The target was a bacterial DUF2442 domain-containing protein.

Target sequence: MVEVNKAKYLGDYVINLSFNNGRSGNVNLEESLFNDKRAAFAVLRDKSEFSKFKVEHSTLVWGDEFELAAEYLFFLAFKDDPELQDQFKAWGYVA

Starting nanobody (VHH) binder, numbered sequentially along the chain: EVQLVESGGGLVQAGGSLRLSCVASGITFFLSAIAWYRQPPGNERDWVATIKGPIIKYADSVKGRFTVSRDNAKNTLYLQMNSLEPEDTATYYCWDKLSDIWGQGTLVTVSS

Backbone model:
Amino acid sequence: MVEVNKAKYLGDYVINLSFNNGRSGNVNLEESLFNDKRAAFAVLRDKSEFSKFKVEHSTLVWGDEFELAAEYLFFLAFKDDPELQDQFKAWGYVA
Amino acid sequence: EVQLVESGGGLVQAGGSLRLSCVASGITFFLSAIAWYRQPPGNERDWVATIKGPIIKYADSVKGRFTVSRDNAKNTLYLQMNSLEPEDTATYYCWDKLSDIWGQGTLVTVSS
Repeated sequence: MVEVNKAKYLGDYVINLSFNNGRSGNVNLEESLFNDKRAAFAVLRDKSEFSKFKVEHSTLVWGDEFELAAEYLFFLAFKDDPELQDQFKAWGYVA
Repeated sequence: EVQLVESGGGLVQAGGSLRLSCVASGITFFLSAIAWYRQPPGNERDWVATIKGPIIKYADSVKGRFTVSRDNAKNTLYLQMNSLEPEDTATYYCWDKLSDIWGQGTLVTVSS
């Protein structure tokens, strides 16, 4: 089970994440935020609001209820890692 | 703009199977939690199952009979219902937790 341990804001829509398996990597959430039409995503396109994330429930959370799947964050951080492609296929993030 | 549409409901005999679909517009399913709920006639909505990332959780009443799956390319969530019983009769809804948006529902009727 993938868990986010720590998060550090790097500016823009980029956050450095440390995971429970000892890996760390950068996630860029720009595409995620701008492709989704839910109102909560529009709020986070404001970088001052985006920077107010916290680590709760072993993932990234904004406010009380905006929570992303930790496995999705892990996929974004390591999507080009050839050793992880079978796992990403099993998770449904890669065809 | 943001919409969930369920389909696949119908009339089926006890012991039968149905597969429900929930198609999303304006939502990227794999980012957050999506759930199936059902509302039996004259009753409150009951939780059926939730998917968040690859993690799927089921209500005790449906474990072993119902299976959730997801096709991210089609932005579609599925509920495969096997070994249906008359008490499974309900309108089935998908629900996006993050936006608190419900679909309009699809009716499943299981005859004895």

All structures and binding outcomes described here were computed, and none was measured.

Design 1 introduced P54K into CDR2 of the starting binder, which served as the template (the best design so far). Its predicted hold on the target was looser. P54 had rested against target E71 and W91, whereas the variant could not be placed reliably. Lysine might have paired with E71, but a compact, rigid proline appeared to suit this spot better.

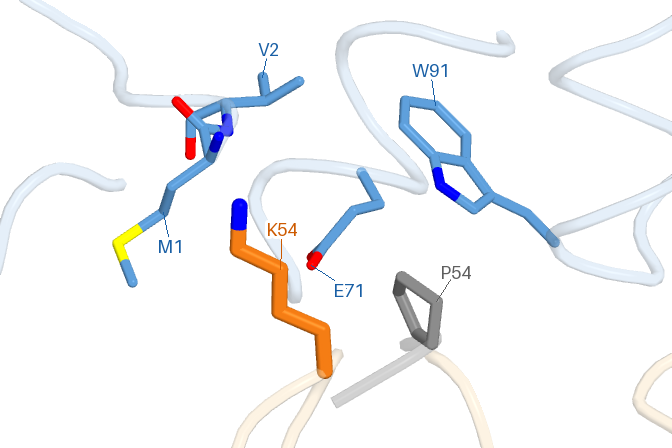
P54K near target E71 and W91, with the old side chain in gray, the new one in orange and target residues in blue. Only one of the repeated predictions is pictured each time, with dashes for its possible hydrogen bonds; the text counts only contacts that most of the models share.

Design 2, P54R+I55K in CDR2, lost to the template on predicted affinity. Besides replacing the proline, it changed a residue that had only grazed target M1 and E71. No dependable binding mode emerged. The mutations were not separated, but positive charge near E71 again brought no benefit.

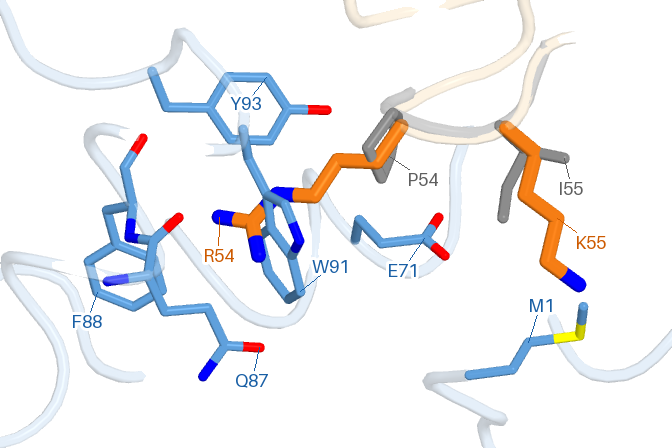
P54R+I55K, superimposed on the template's pose, near target M1, E71 and W91.

With F29L+F30Y in CDR1 (design 3), predicted affinity rose sharply. Neither residue at position 29 engaged the target consistently. Y30, like F30, lay against target Y72 and Y93 and hydrogen-bonded to Y93 through its backbone, while binder framework residue R70 lost its hydrogen bond to the target W91 backbone. These contacts did not explain the gain, and neither mutation could be credited alone. Both were carried forward in the new template.

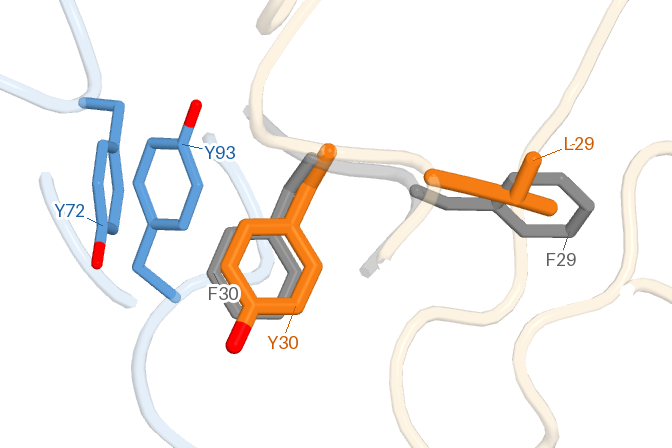
F29L+F30Y, shown with target Y72 and Y93.

The effect of L31R in CDR1 (design 4) on modelled binding was strongly negative. L31 had nestled against F41 and Y72, both on target helices, and shared a backbone hydrogen bond with target A69. The arginine variant had no reliable placement, probably because a charged group was poorly accommodated among these aromatic rings.

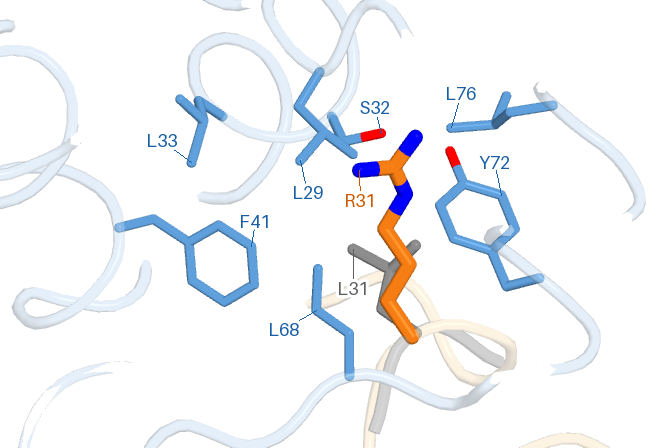
L31R, overlaid on the template's pose, among target residues including F41, L68 and Y72.

Judged against the template, G26S in CDR1 (design 5) gave a weaker predicted grip. Serine kept the glycine's hydrogen bond to the backbone of target K37 and added packing against that residue, so no lost contact accounted for the decline. Glycine can adopt backbone angles unfavorable to other residues, and the loop may have depended on that freedom.

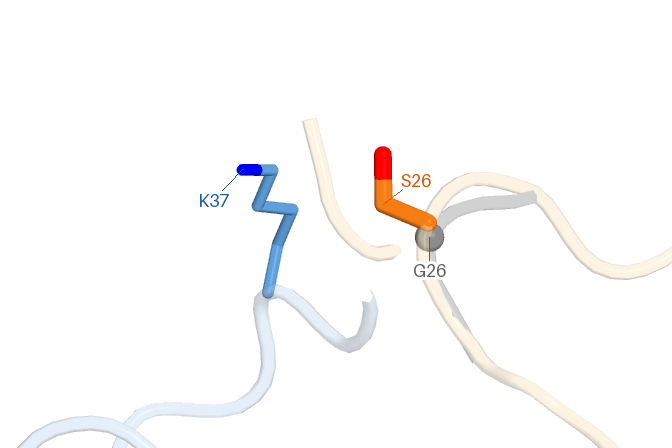
G26S beside target K37.

Design 6, L31M in CDR1, beat the template on predicted affinity. Methionine preserved the packing against target F41 and Y72 and the backbone bond with A69, and also reached target S32 and D36. Its longer, unbranched side chain probably filled the site more completely while remaining nonpolar. This design became the template.

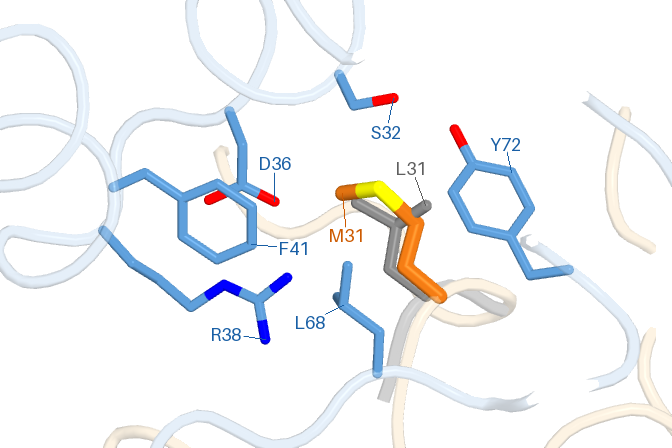
L31M among target S32, D36, F41 and Y72.

With M31A (design 7), computed affinity fell steeply. Alanine retained the backbone bond with target A69 and still touched Y72, but no longer reached target S32, D36 or F41. Together with the leucine, arginine and methionine results, this suggested that the site rewarded a long nonpolar side chain, for which the backbone bond was no substitute.

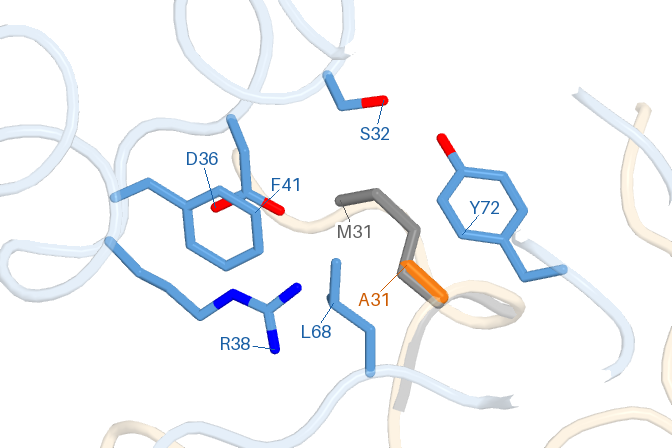
M31A, shown with target S32, D36, F41 and Y72.

I27F in CDR1 (design 8) had a markedly negative effect on predicted binding. Both side chains leaned on target R38, but the neighboring contacts changed. Binder T28 lost its backbone hydrogen bonds to target D36 and R38, and binder M31 lost touch with D36. In exchange, binder S32 bonded to the target E67 backbone and binder I55 met target M1. The bulkier ring may have shifted CDR1 away from the target's D36–R38 loop.

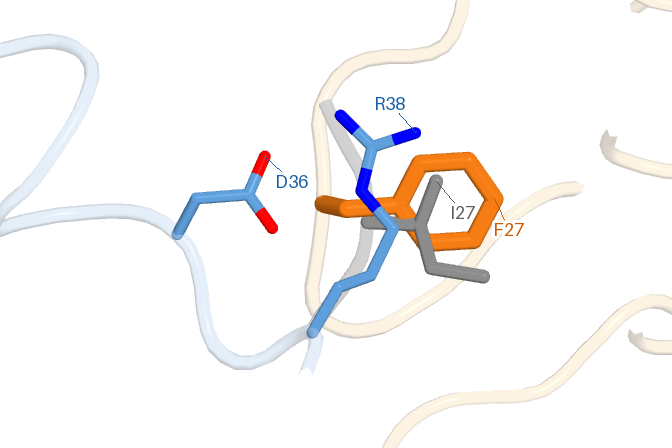
I27F next to target D36 and R38.

Design 9, L98N in CDR3, was predicted to hold the target less firmly than the template did. Leucine had packed against target F41 and F66, and asparagine kept only F66. It gained a hydrogen bond to the target E67 backbone, and binder K97 formed a salt bridge with E67. These polar contacts apparently did not make up for the loss of nonpolar cover on F41.

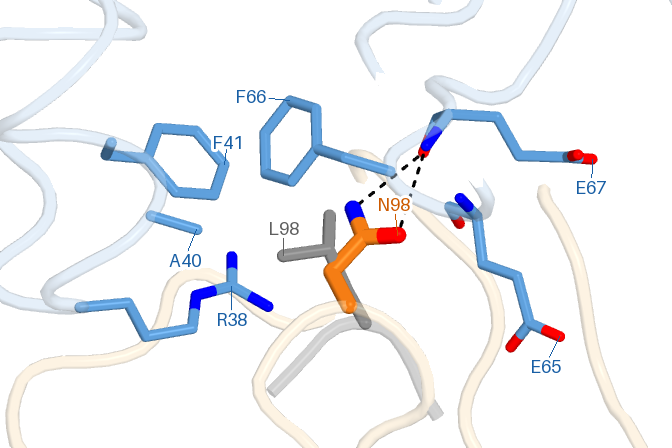
L98N near target F41, F66 and E67.

Against the template, G53H+L98H (design 10) lost heavily on computed affinity. G53 in CDR2 had only brushed target A69 and Y93, while L98 in CDR3 had covered target F41 and F66. The variant yielded no trustworthy complex. Crowding at position 53 and added polarity at position 98 were both plausible causes.

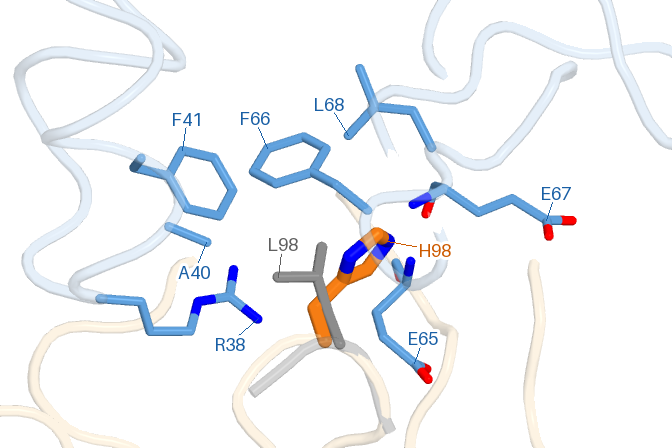
L98H, superimposed on the template's pose, near target F41 and F66.

With G53N alone (design 11), predicted affinity dropped substantially. Unlike glycine, asparagine hydrogen-bonded to target Y93 and to the backbone of target W91. Binder I55 also came against target M1, but binder T28 lost its backbone bond to target R38. Making room for a side chain may have strained CDR2 or tilted the binder, at a cost exceeding the value of the new bonds.

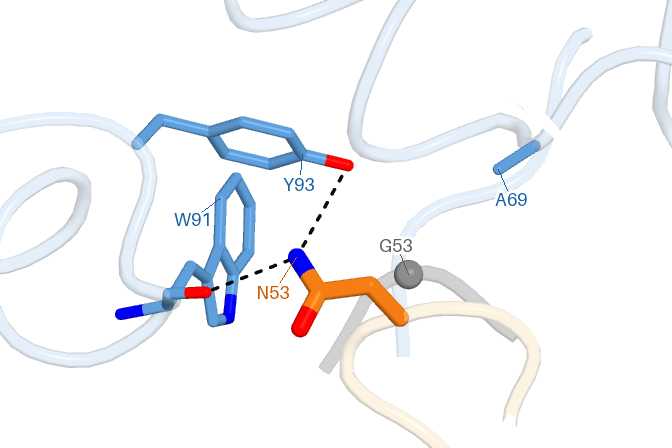
G53N among target A69, W91 and Y93.

The modelled effect of G26W+Y30W in CDR1 (design 12) on binding was strongly negative. W26 kept the backbone bond with target K37 and added packing there. W30 kept the tyrosine's contacts with target Y72 and Y93 and extended to F75, and binder R70 regained its bond to the target W91 backbone. The added contacts did not explain the loss. Removing glycine 26 may have contributed, as in G26S, but neither tryptophan was tested alone.

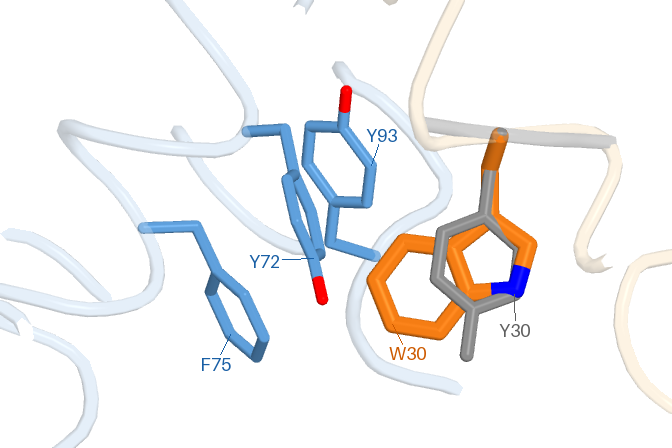
Y30W against target Y72, F75 and Y93.

Judged against the template, the predicted hold of Y30E+K52L (design 13) was neither firmer nor looser. E30 in CDR1 still packed against target Y72 and Y93 and kept the backbone bond to Y93. L52 in CDR2 remained against target A69 but gave up the lysine's salt bridge with target E67. Neither the ring nor the salt bridge seemed indispensable, although the two mutations could have offset each other. The template was retained.

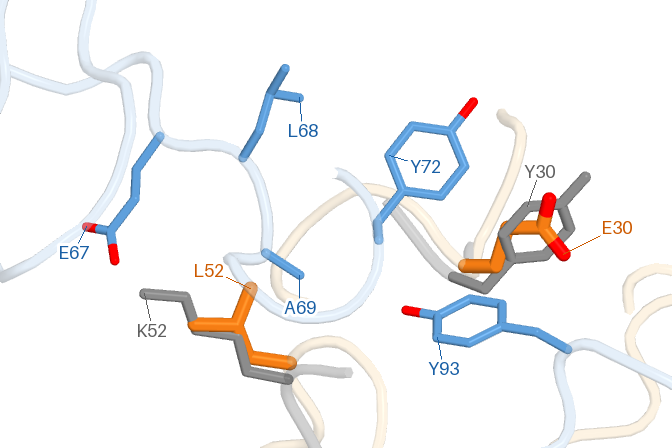
Y30E+K52L, shown with target E67, A69, Y72 and Y93.

Design 14, G26Q+D96Y, fell far behind the template on predicted affinity. G26 in CDR1 had bonded to the target K37 backbone, and D96 in CDR3 had formed a salt bridge with target R38. The variant could not be positioned with confidence. Either losing the glycine or removing the counter-charge to R38 could have been responsible.

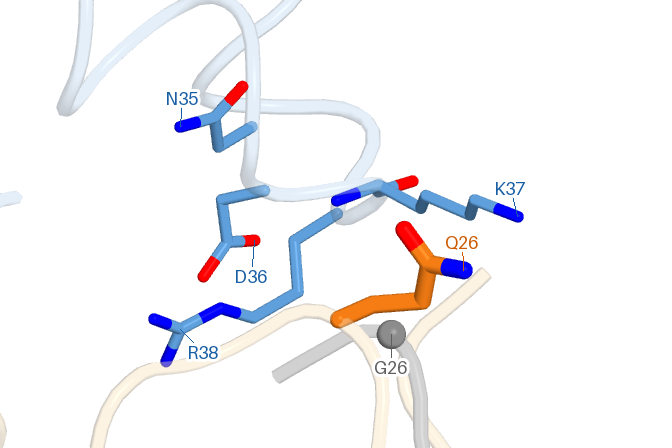
G26Q, overlaid on the template's pose, beside target D36, K37 and R38.

With S99R in CDR3 (design 15), computed affinity declined sharply. The small serine had sat against target R38, and the variant found no reliable binding mode. Arginine probably brought both excess bulk and a repelling charge next to R38.

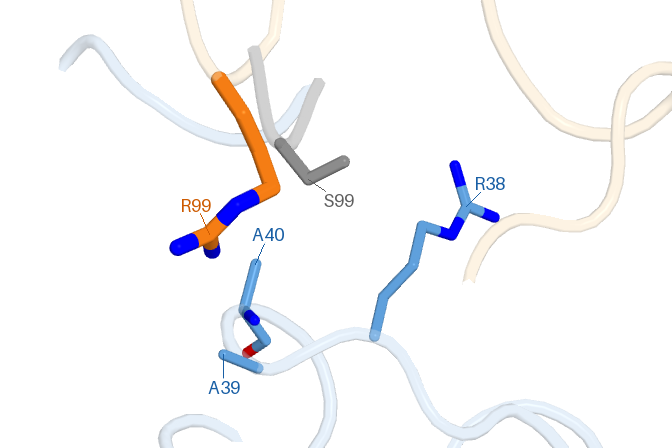
S99R near target R38, A39 and A40.

The effect of S32V in the binder's CDR1 (design 16) on predicted binding was roughly neutral. In the template, this serine made only glancing contact with target R38, E67 and A69. Valine packed against target L68, and binder L98 additionally met target A40. The extra nonpolar contact brought no clear advantage, and the mutation was not kept.

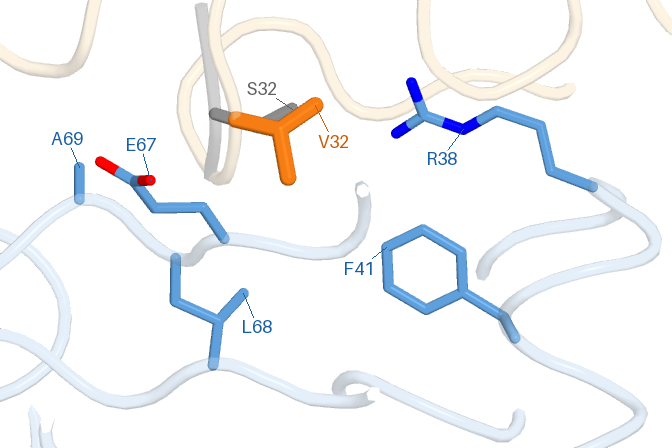
Binder S32V near target R38, E67, L68 and A69.

The best design overall was design 6, carrying F29L+F30Y+L31M. Its interface was modelled with confidence, and it was predicted to bind far better than the starting nanobody.

Final sequence: EVQLVESGGGLVQAGGSLRLSCVASGITLYMSAIAWYRQPPGNERDWVATIKGPIIKYADSVKGRFTVSRDNAKNTLYLQMNSLEPEDTATYYCWDKLSDIWGQGTLVTVSS

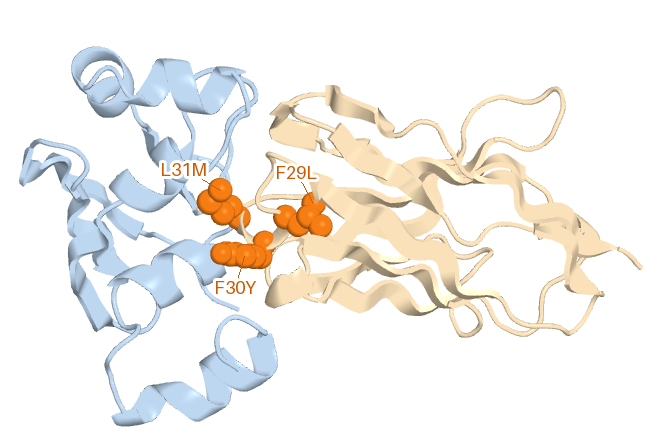
The final complex, with the target in pale blue, the binder in pale orange and side chains that differ from the start as orange spheres.

Overall, the predictions favored nonpolar cover on the target's aromatic residues. Binder position 31, against target F41 and Y72, did best with methionine, followed by leucine, and poorly with alanine or arginine. Leucine was preferred at position 98, against target F41 and F66, and proline at position 54, against target E71 and W91. Leucine 29 and tyrosine 30 were favored as a pair, with the latter on target Y72 and Y93, although glutamate 30 was tolerated alongside leucine 52. Position 32 accepted serine or valine.

At the target's D36–R38 loop, the favored arrangement combined backbone hydrogen bonds from binder G26 and T28 with isoleucine 27, aspartate 96 and serine 99 around target R38, though the aspartate's contribution was never isolated. The predictions argued against adding bulk or positive charge beside R38, placing basic residues at position 54, and replacing glycine 26 or 53, even where a replacement made new contacts.